This case follows a nanobody against a bacterial phosphoglycerate mutase family protein, whose sequence here may be one domain of a longer chain. Members of this family typically handle phosphate groups with a catalytic histidine. The structures and the effects on binding described here were all computed from models, and none has been tested in the laboratory. Residues are numbered sequentially along each chain, not by an antibody scheme.

Target sequence: MIHVYFIRHGQTQWNCERRLQGRTDIPLNEAGRQQISAYQLPSNLSSLRWFHSPLLRAQQTAELLCVDAQTEMALIEMSWGEWEGKTLQQLRSQDPCYFAKQEALGLDLKPQNAESPRLVAARVSTWVESLAIDNEEHYIGCVSHKGVIRAIYALATNWNMLGKAQHKMDYHCAQHFCFDRGRWSIVELNIPL
Starting nanobody sequence: QVQLVESGGGLVQAGGSLRLSCTASGRTISDFNNAWFRQAPGKERDRVSAIGAEDGWTWYHDSVKGRFTISRDNAKNTVYLQMNSLKPEDTAVYYCAAFGLRDPSSGYRKIYWGQGTQVTVSS

The predicted pose of the binder on its target:
Amino acid sequence: MIHVYFIRHGQTQWNCERRLQGRTDIPLNEAGRQQISAYQLPSNLSSLRWFHSPLLRAQQTAELLCVDAQTEMALIEMSWGEWEGKTLQQLRSQDPCYFAKQEALGLDLKPQNAESPRLVAARVSTWVESLAIDNEEHYIGCVSHKGVIRAIYALATNWNMLGKAQHKMDYHCAQHFCFDRGRWSIVELNIPL
Amino acid sequence: QVQLVESGGGLVQAGGSLRLSCTASGRTISDFNNAWFRQAPGKERDRVSAIGAEDGWTWYHDSVKGRFTISRDNAKNTVYLQMNSLKPEDTAVYYCAAFGLRDPSSGYRKIYWGQGTQVTVSS
């Protein structure tokens, strides 16, 4: 049984512009640096073994959290493929039929050259499973992305990402999940930082 | 490896000033982001101020803005915390941290801590 605390990376300029970032390597902006520097991790979180996504915004966030951390490829953001750099408004106006078709796929949404949320959750689950095999830590921290955290939330709640989510996650907080015998569950959402 | 040694703590009356020093050995202090943390009895360790490695970007907790100043002297390999207008609530052990530098041999970003220096502000 492995407990996982997720923290989303700080703000980037593309967050301000409402652009899908995916694998595009946008750094934190000044507001993002200030955001993360203001976090005060309680000792039970700051003392964990931490991992961060290889993307610069997550690396910079982990650095600013002042935790011991290492890079983990499994934590990389969902690839948005051909949608990267665009806003949802642009996508709806440019090809509303295709956009609506993709939205209806929920967990299996997969724009051209992208990943689906289901594939994202699968690679994170495989990685977390591997930690248990080697008699690893039972509690870990992860600096990652909204696409990743949302995909794990969907598995933990049996949500196919259609319709309204049961909970509202505040991405300025830590999200605590548990992985046990191939299954995700929520322990505590919206832990203050 | 880097070793951090804090100094400059002590007892001071409310309204007084202290200057904390954190001297690094083993590596250049400006290769790291640096921060001061404090821990009062029975409380969590809180970040008070930070200074960036390359651009010298600074951050202050709201409780110390306008009273505390972080600075770095690269020639002396030292980070400072100038604490003015001290209050009894500033009483804590103050720790220097160096962090954010990737260890090329392990790929790990390790935090290095000093031993701490006591600051006591009497009313």

The starting design sat across two helical stretches of the target, the loops between them and a neighboring strand. From the second binding loop (CDR2), Trp57 lay against the target's Glu30 and Arg33 and hydrogen-bonded to Glu30, while Trp59 covered Ser37 and Ala38. From the third loop (CDR3), Phe99 and Ile111 met Cys66, Tyr108 lay along Asp68 to Gln70, and Arg109 formed a salt bridge with Glu63. The binder's framework helped too: Phe37 touched Cys66, Glu44 hydrogen-bonded to Ser43, and Arg47 reached the backbone of Leu64.

The first step placed threonine at Lys110, in CDR3. The substitution probably left the binder holding the target less tightly, and the working design was kept. Lys110 had only grazed the target's Asp68, and with threonine the model no longer settled on a reliable placement. A likely reason is the loss of a positive charge beside an acidic residue.

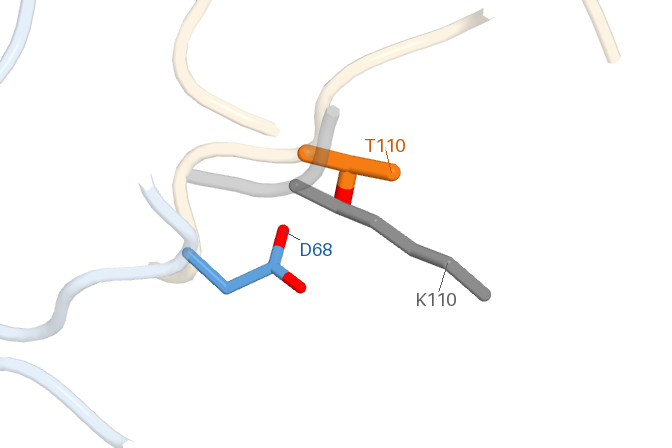
Threonine in place of Lys110, near the target's Asp68; here and in the other close-ups the old side chain is gray, the new one orange and the target blue. In every panel, a dashed line is a polar contact in that particular model; the description keeps to bonds found in a majority of the models.

The next step combined valine in place of Thr58, tryptophan in place of Tyr108 and glycine in place of Lys110. Predicted affinity for the target was greatly reduced, and the working design stood. Thr58 had lightly touched Gln34, and Tyr108 had lain against Asp68, Ala69 and Gln70. No dependable pose replaced these contacts. Glycine again removed the charge near Asp68, but the three effects cannot be separated.

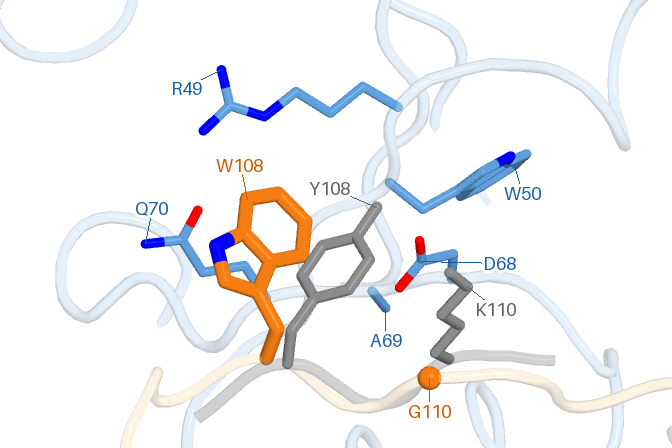
Tryptophan in place of Tyr108 and glycine in place of Lys110, with the target's Asp68, Ala69 and Gln70 among the residues drawn.

Three substitutions then came together: phenylalanine in place of Trp57, isoleucine in place of Gly107 and glycine in place of Arg109. For this trio, predicted binding was higher, and it became the working design. The gain was not obvious from the contacts. Arg109 had bridged Glu63 and hydrogen-bonded to His52 and Gln59; Gly109 only brushed Val67 to Ala69. Ile107 found no steady partner. In return, Phe57 kept Glu30 and Arg33 and added Gln34, the backbone of Thr58 hydrogen-bonded to Gln34, and Phe99 reached Leu64. Which change helped remained open.

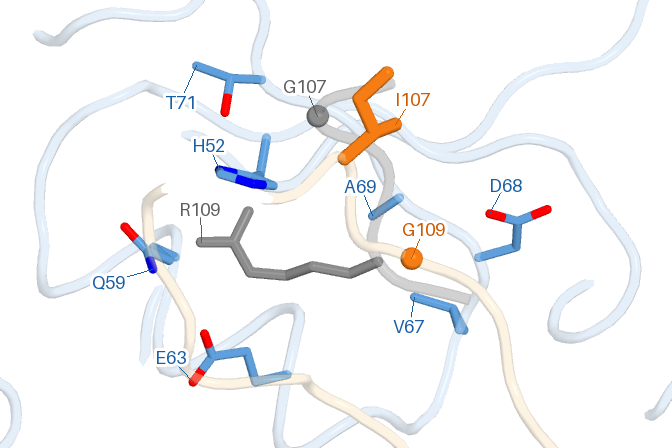
Glycine in place of Arg109 and isoleucine in place of Gly107, near the target's His52, Glu63, Ala69 and Thr71.

Methionine in place of Ile111 was tried alone. By the model's estimate this was a heavy loss for binding, and the substitution was dropped. Ile111, near the end of CDR3, had rested against the target's Cys66 and Val67. Methionine is also nonpolar, but longer and more flexible, and may have fitted that small contact poorly; no trustworthy pose emerged.

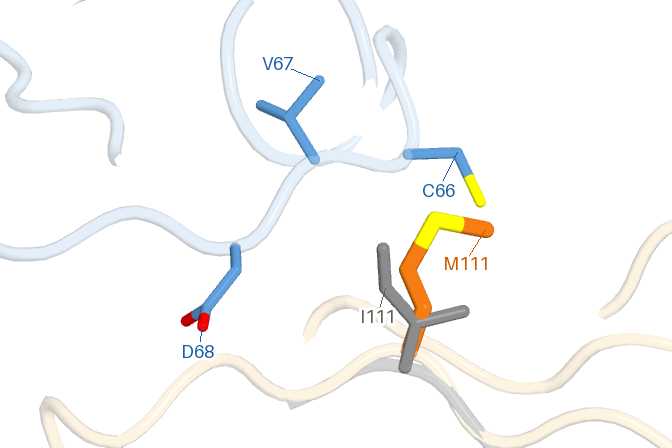
Methionine in place of Ile111, laid onto the earlier design's pose, with the target's Cys66, Val67 and Asp68.

Leucine was next placed at both Phe99 and Ile111. Introduced into this binder, the pair was predicted to impair binding severely, so the working design did not change. Phe99 had lain against Glu63, Leu64 and Cys66, and Ile111 against Cys66 and Val67. Leucine gave up the aromatic ring at the first position and altered the side chain's shape at the second. The pair alone could not show which mattered.

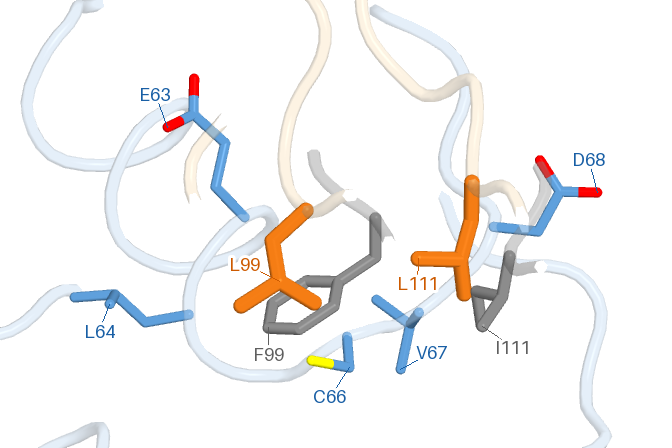
Leucine in place of both Phe99 and Ile111, near the target's Glu63, Leu64, Cys66 and Val67.

Leucine in place of Ile111 was then tested by itself. Against the working design, this variant lost heavily on predicted affinity and was set aside. The change was therefore enough to do serious damage without any help from position 99, whose own part stayed unknown. Leucine matches isoleucine in size and greasiness but branches farther from the backbone, so shape may be what counted against Cys66 and Val67.

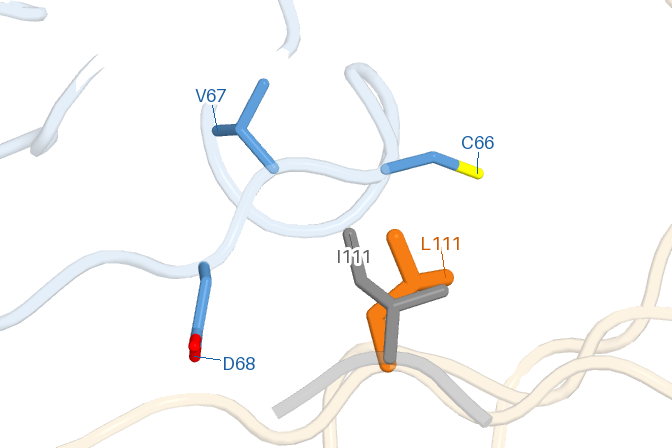
Leucine in place of Ile111, beside the target's Cys66, Val67 and Asp68.

At position 57, tyrosine replaced the phenylalanine of the working design. The binder probably held the target far less tightly, and Phe57 stayed. Phe57 had lain over Glu30, Arg33 and Gln34. Tyrosine keeps the ring and adds a hydroxyl, which perhaps could not be accommodated there; the model offered no firm pose to confirm it.

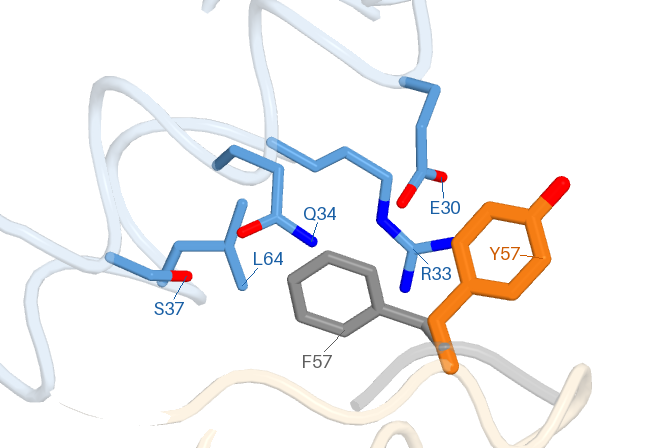
Tyrosine in place of Phe57, laid onto the earlier design's pose, near the target's Glu30, Arg33 and Gln34.

Valine in place of Asp55, also in CDR2, came next. Predicted affinity fell sharply, and the aspartate was retained. Asp55 had formed a salt bridge with the target's Arg33. Valine carries no charge and cannot replace that pairing, which plausibly accounts for the loss.

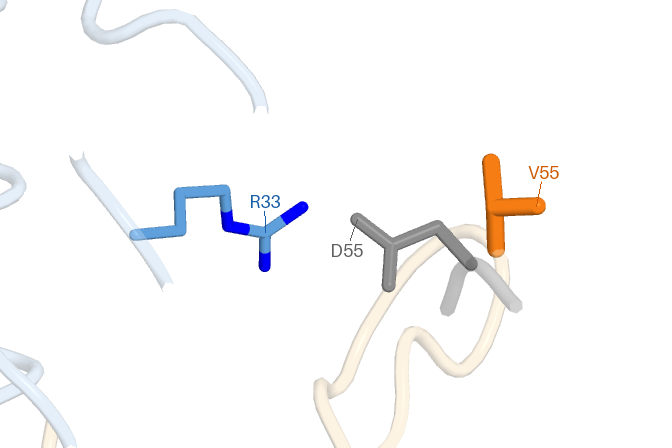
Valine in place of Asp55, laid onto the earlier design's pose, with the target's Arg33.

Serine in place of Trp59 was paired with phenylalanine in place of Tyr108. For the pair, predicted binding was much lower, and neither was kept. Trp59 had covered Gln34, Ser37 and Ala38, a broad contact that small serine could hardly match. Tyr108 had touched and hydrogen-bonded to His52, and phenylalanine lacks the hydroxyl. Either change might have hurt; the step did not tell them apart.

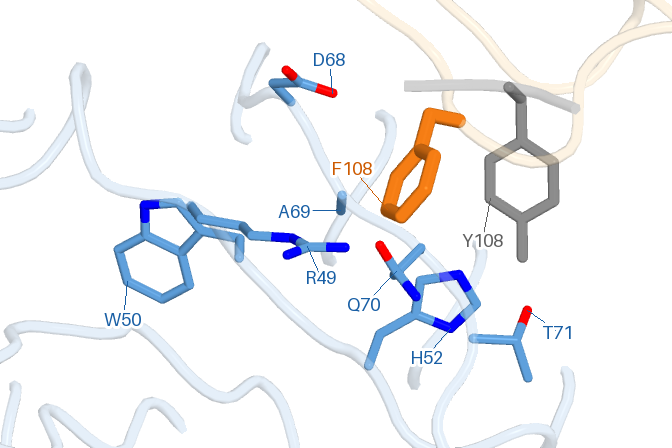
Phenylalanine in place of Tyr108, laid onto the earlier design's pose, near the target's His52, Asp68, Ala69 and Gln70.

Valine in place of Ile111 returned to the end of CDR3. On the computed evidence it was a gain for binding, and Val111 entered the working design. Valine kept the contacts with Cys66 and Val67, and its backbone hydrogen-bonded to Asp68. Elsewhere, Arg47 now touched Ser37 and hydrogen-bonded to its backbone. Valine is slightly smaller than isoleucine but also branches next to the backbone, so it may have suited the same spot.

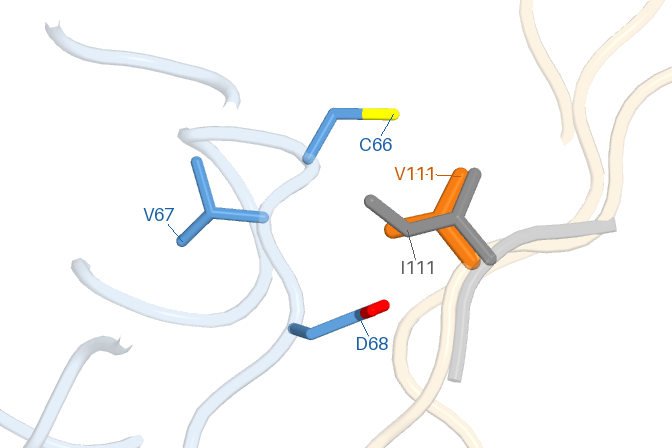
Valine in place of Ile111, beside the target's Cys66, Val67 and Asp68.

Three CDR3 substitutions followed: valine in place of Phe99, glutamate in place of Arg102 and serine in place of Asp103. Together they were predicted to impair binding badly, and the working design remained. Phe99 had lain against Glu63 and Cys66, and Arg102 had hydrogen-bonded to His52; Asp103 had no steady contact. The trio lost an aromatic ring and reversed a charge, but the blame cannot be shared out.

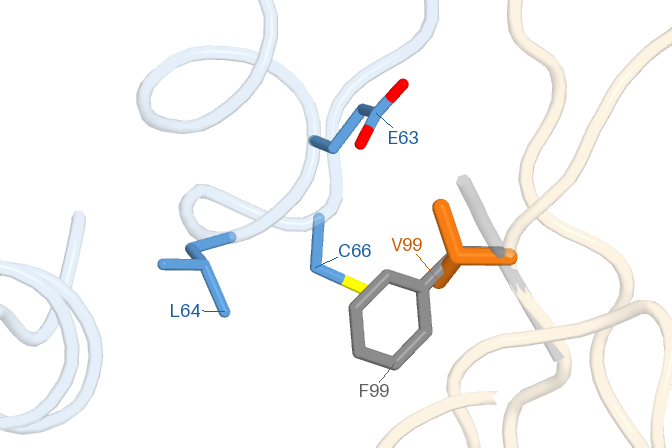
Valine in place of Phe99, laid onto the earlier design's pose, near the target's Glu63, Leu64 and Cys66.

The following step joined methionine in place of Arg102, tryptophan in place of Tyr108 and glutamate in place of Gly109. Against the working design, the variant lost by a wide margin on predicted affinity and was rejected. Arg102 had hydrogen-bonded to His52, Tyr108 had made light contacts, and Gly109 had shared a backbone hydrogen bond with Ala69. A new negative charge in the neighborhood of Glu63 may have been unwelcome, though the other two changes could also have contributed.

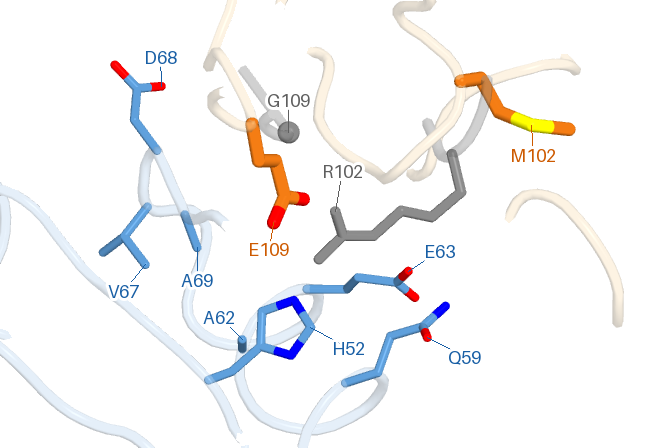
Methionine in place of Arg102 and glutamate in place of Gly109, laid onto the earlier design's pose, near the target's His52, Glu63 and Ala69.

Asparagine in place of Trp59 was then combined with leucine in place of both Phe99 and Ile107. This probably left the binder gripping the target far less tightly, and all three were discarded. Trp59 had covered Gln34, Ser37 and Ala38, Phe99 had met Glu63 and Cys66, and Ile107 had grazed Ala69 to Thr71. Two aromatic side chains disappeared at once, a plausible but undivided cause.

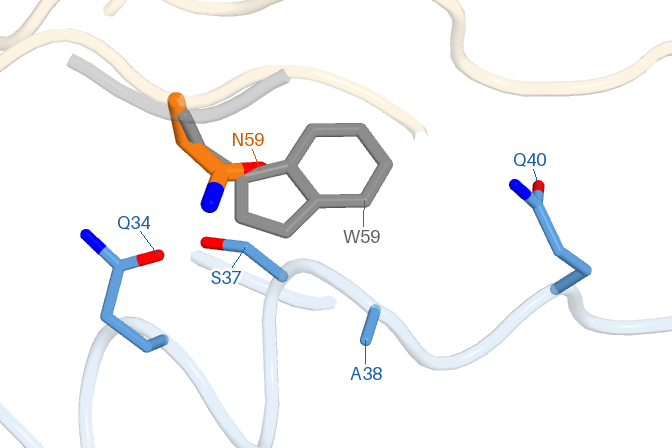
Asparagine in place of Trp59, laid onto the earlier design's pose, near the target's Gln34, Ser37 and Ala38.

Asparagine in place of Phe57 was a single substitution. Predicted affinity was strongly reduced, and Phe57 held its place. The ring had covered Glu30, Arg33 and Gln34; asparagine is smaller, polar and not aromatic, so it probably could not supply a comparable surface.

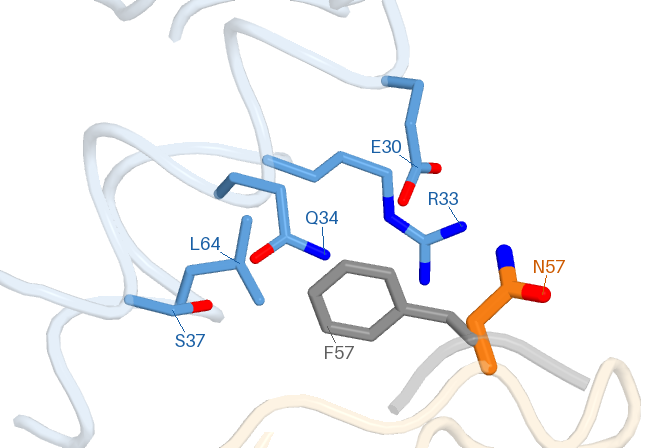
Asparagine in place of Phe57, laid onto the earlier design's pose, near the target's Glu30, Arg33 and Gln34.

Tryptophan in place of Phe57 and arginine in place of Gly109 restored two starting residues together. For this pair, predicted binding was much higher, and both joined the working design, which still carried Ile107 and Val111. Trp57 lay against Arg33 and Leu64. Arg109 regained its salt bridge with Glu63 and kept the backbone pairing with Ala69. Glu44 again touched Pro42 and Ser43, and Ile107 now met Thr71. The recovered charge pair probably helped, but the share due to tryptophan was not isolated.

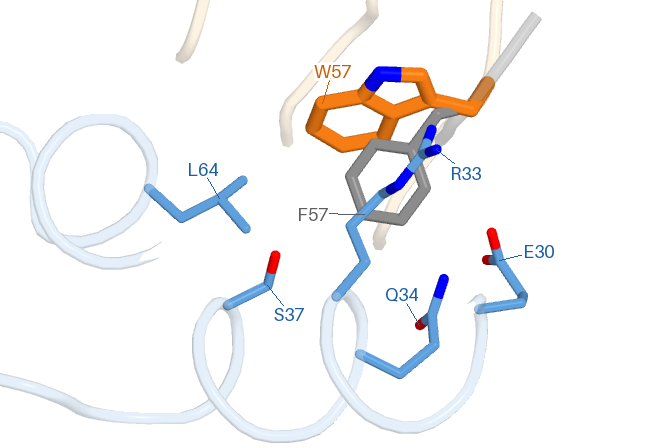
Tryptophan in place of Phe57, near the target's Glu30, Arg33, Gln34 and Leu64.

Asparagine in place of Asp55 came with glutamate in place of Trp57. By the model's reckoning this was a severe loss for binding, and the working design was unchanged. Neither new residue held a steady contact, so the Arg33 salt bridge and the tryptophan's contacts both vanished. The whole pose shifted, and Glu44, Arg47 and Trp59 each lost contacts. Removing a charge and an aromatic ring together may explain this, without ranking the two.

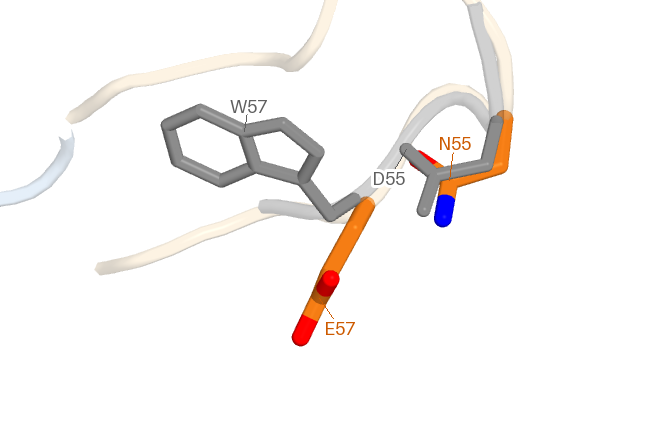
Glutamate in place of Trp57 and asparagine in place of Asp55, with the old binder laid onto the new pose and no target residue close enough to be drawn.

Lysine in place of Gly100, glutamate in place of Tyr108 and valine in place of Arg109 were introduced together. The trio was predicted to impair binding greatly, and none was retained. Val109 touched Ala62 and Glu63 and kept the backbone bond with Ala69, but it could not form the salt bridge. Glu108 made only slight contact with Ala69 and Gln70, and Lys100 did no more than glycine had. New contacts from Leu101 to Glu63 did not compensate. The lost charge pair is a likely contributor, not a proven one.

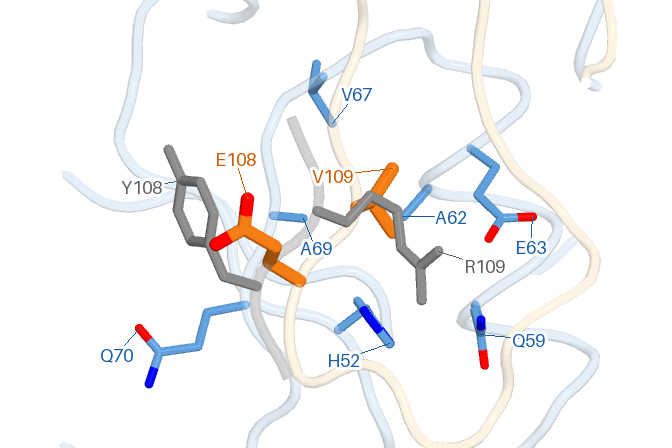
Valine in place of Arg109 and glutamate in place of Tyr108, near the target's Gln59, Glu63, Ala69 and Gln70.

Threonine in place of Val111 revisited the CDR3 end once more. Against the working design, this variant won on predicted affinity and replaced it. Thr111 still touched Cys66, and its backbone still hydrogen-bonded to Asp68, though contact with Val67 was lost. Arg109 also came to rest against His52. Threonine is close to valine in size and shape, which may be why it was tolerated; the contacts do not clearly explain the further gain.

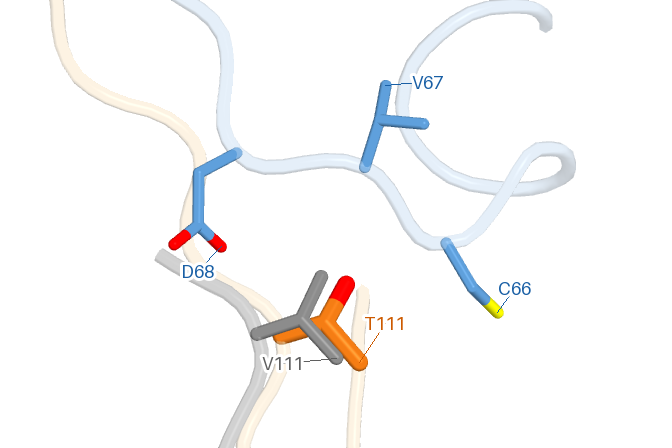
Threonine in place of Val111, beside the target's Cys66, Val67 and Asp68.

That variant was the best of the series, predicted to bind far better than the starting design. It differed from the start at only two positions, with Ile107 for glycine and Thr111 for isoleucine.

Best design sequence: QVQLVESGGGLVQAGGSLRLSCTASGRTISDFNNAWFRQAPGKERDRVSAIGAEDGWTWYHDSVKGRFTISRDNAKNTVYLQMNSLKPEDTAVYYCAAFGLRDPSSIYRKTYWGQGTQVTVSS

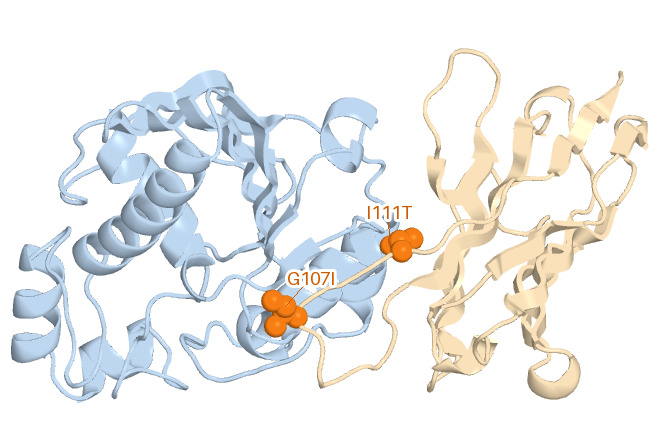
The whole complex, with the target pale blue, the binder pale orange and the side chains that differ from the starting design shown as orange spheres.

For this target, the predictions favor a binder that combines aromatic cover with well-placed charges. In CDR2, position 57 wants a large ring without a hydroxyl: tryptophan served best, in company with Arg109, and phenylalanine was workable, while tyrosine and asparagine each failed alone. Asp55 should keep its negative charge for the target's Arg33. Trp59 appears valuable over Gln34, Ser37 and Ala38, although its replacements were tested only alongside other changes.

In CDR3, position 111 favors a compact side chain branched next to the backbone. Threonine and valine did well there, whereas leucine and methionine were costly. Arg109 suits Glu63, yet glycine was once part of an improved trio, so its value may depend on its neighbors. Lys110 is best kept positive, and in the best model it paired with Asp68. Phe99 and Tyr108 look worth keeping, with the caution that neither was ever tested alone. Ile107 reached Gln70 and Thr71 in the best model, but its benefit was never isolated either. The framework contacts of Phe37, Glu44 and Arg47 went untested and are sensibly left alone. What the predictions advise against is losing charge at 55 or 110, putting a small polar residue at 57, and placing longer or differently branched side chains at 111.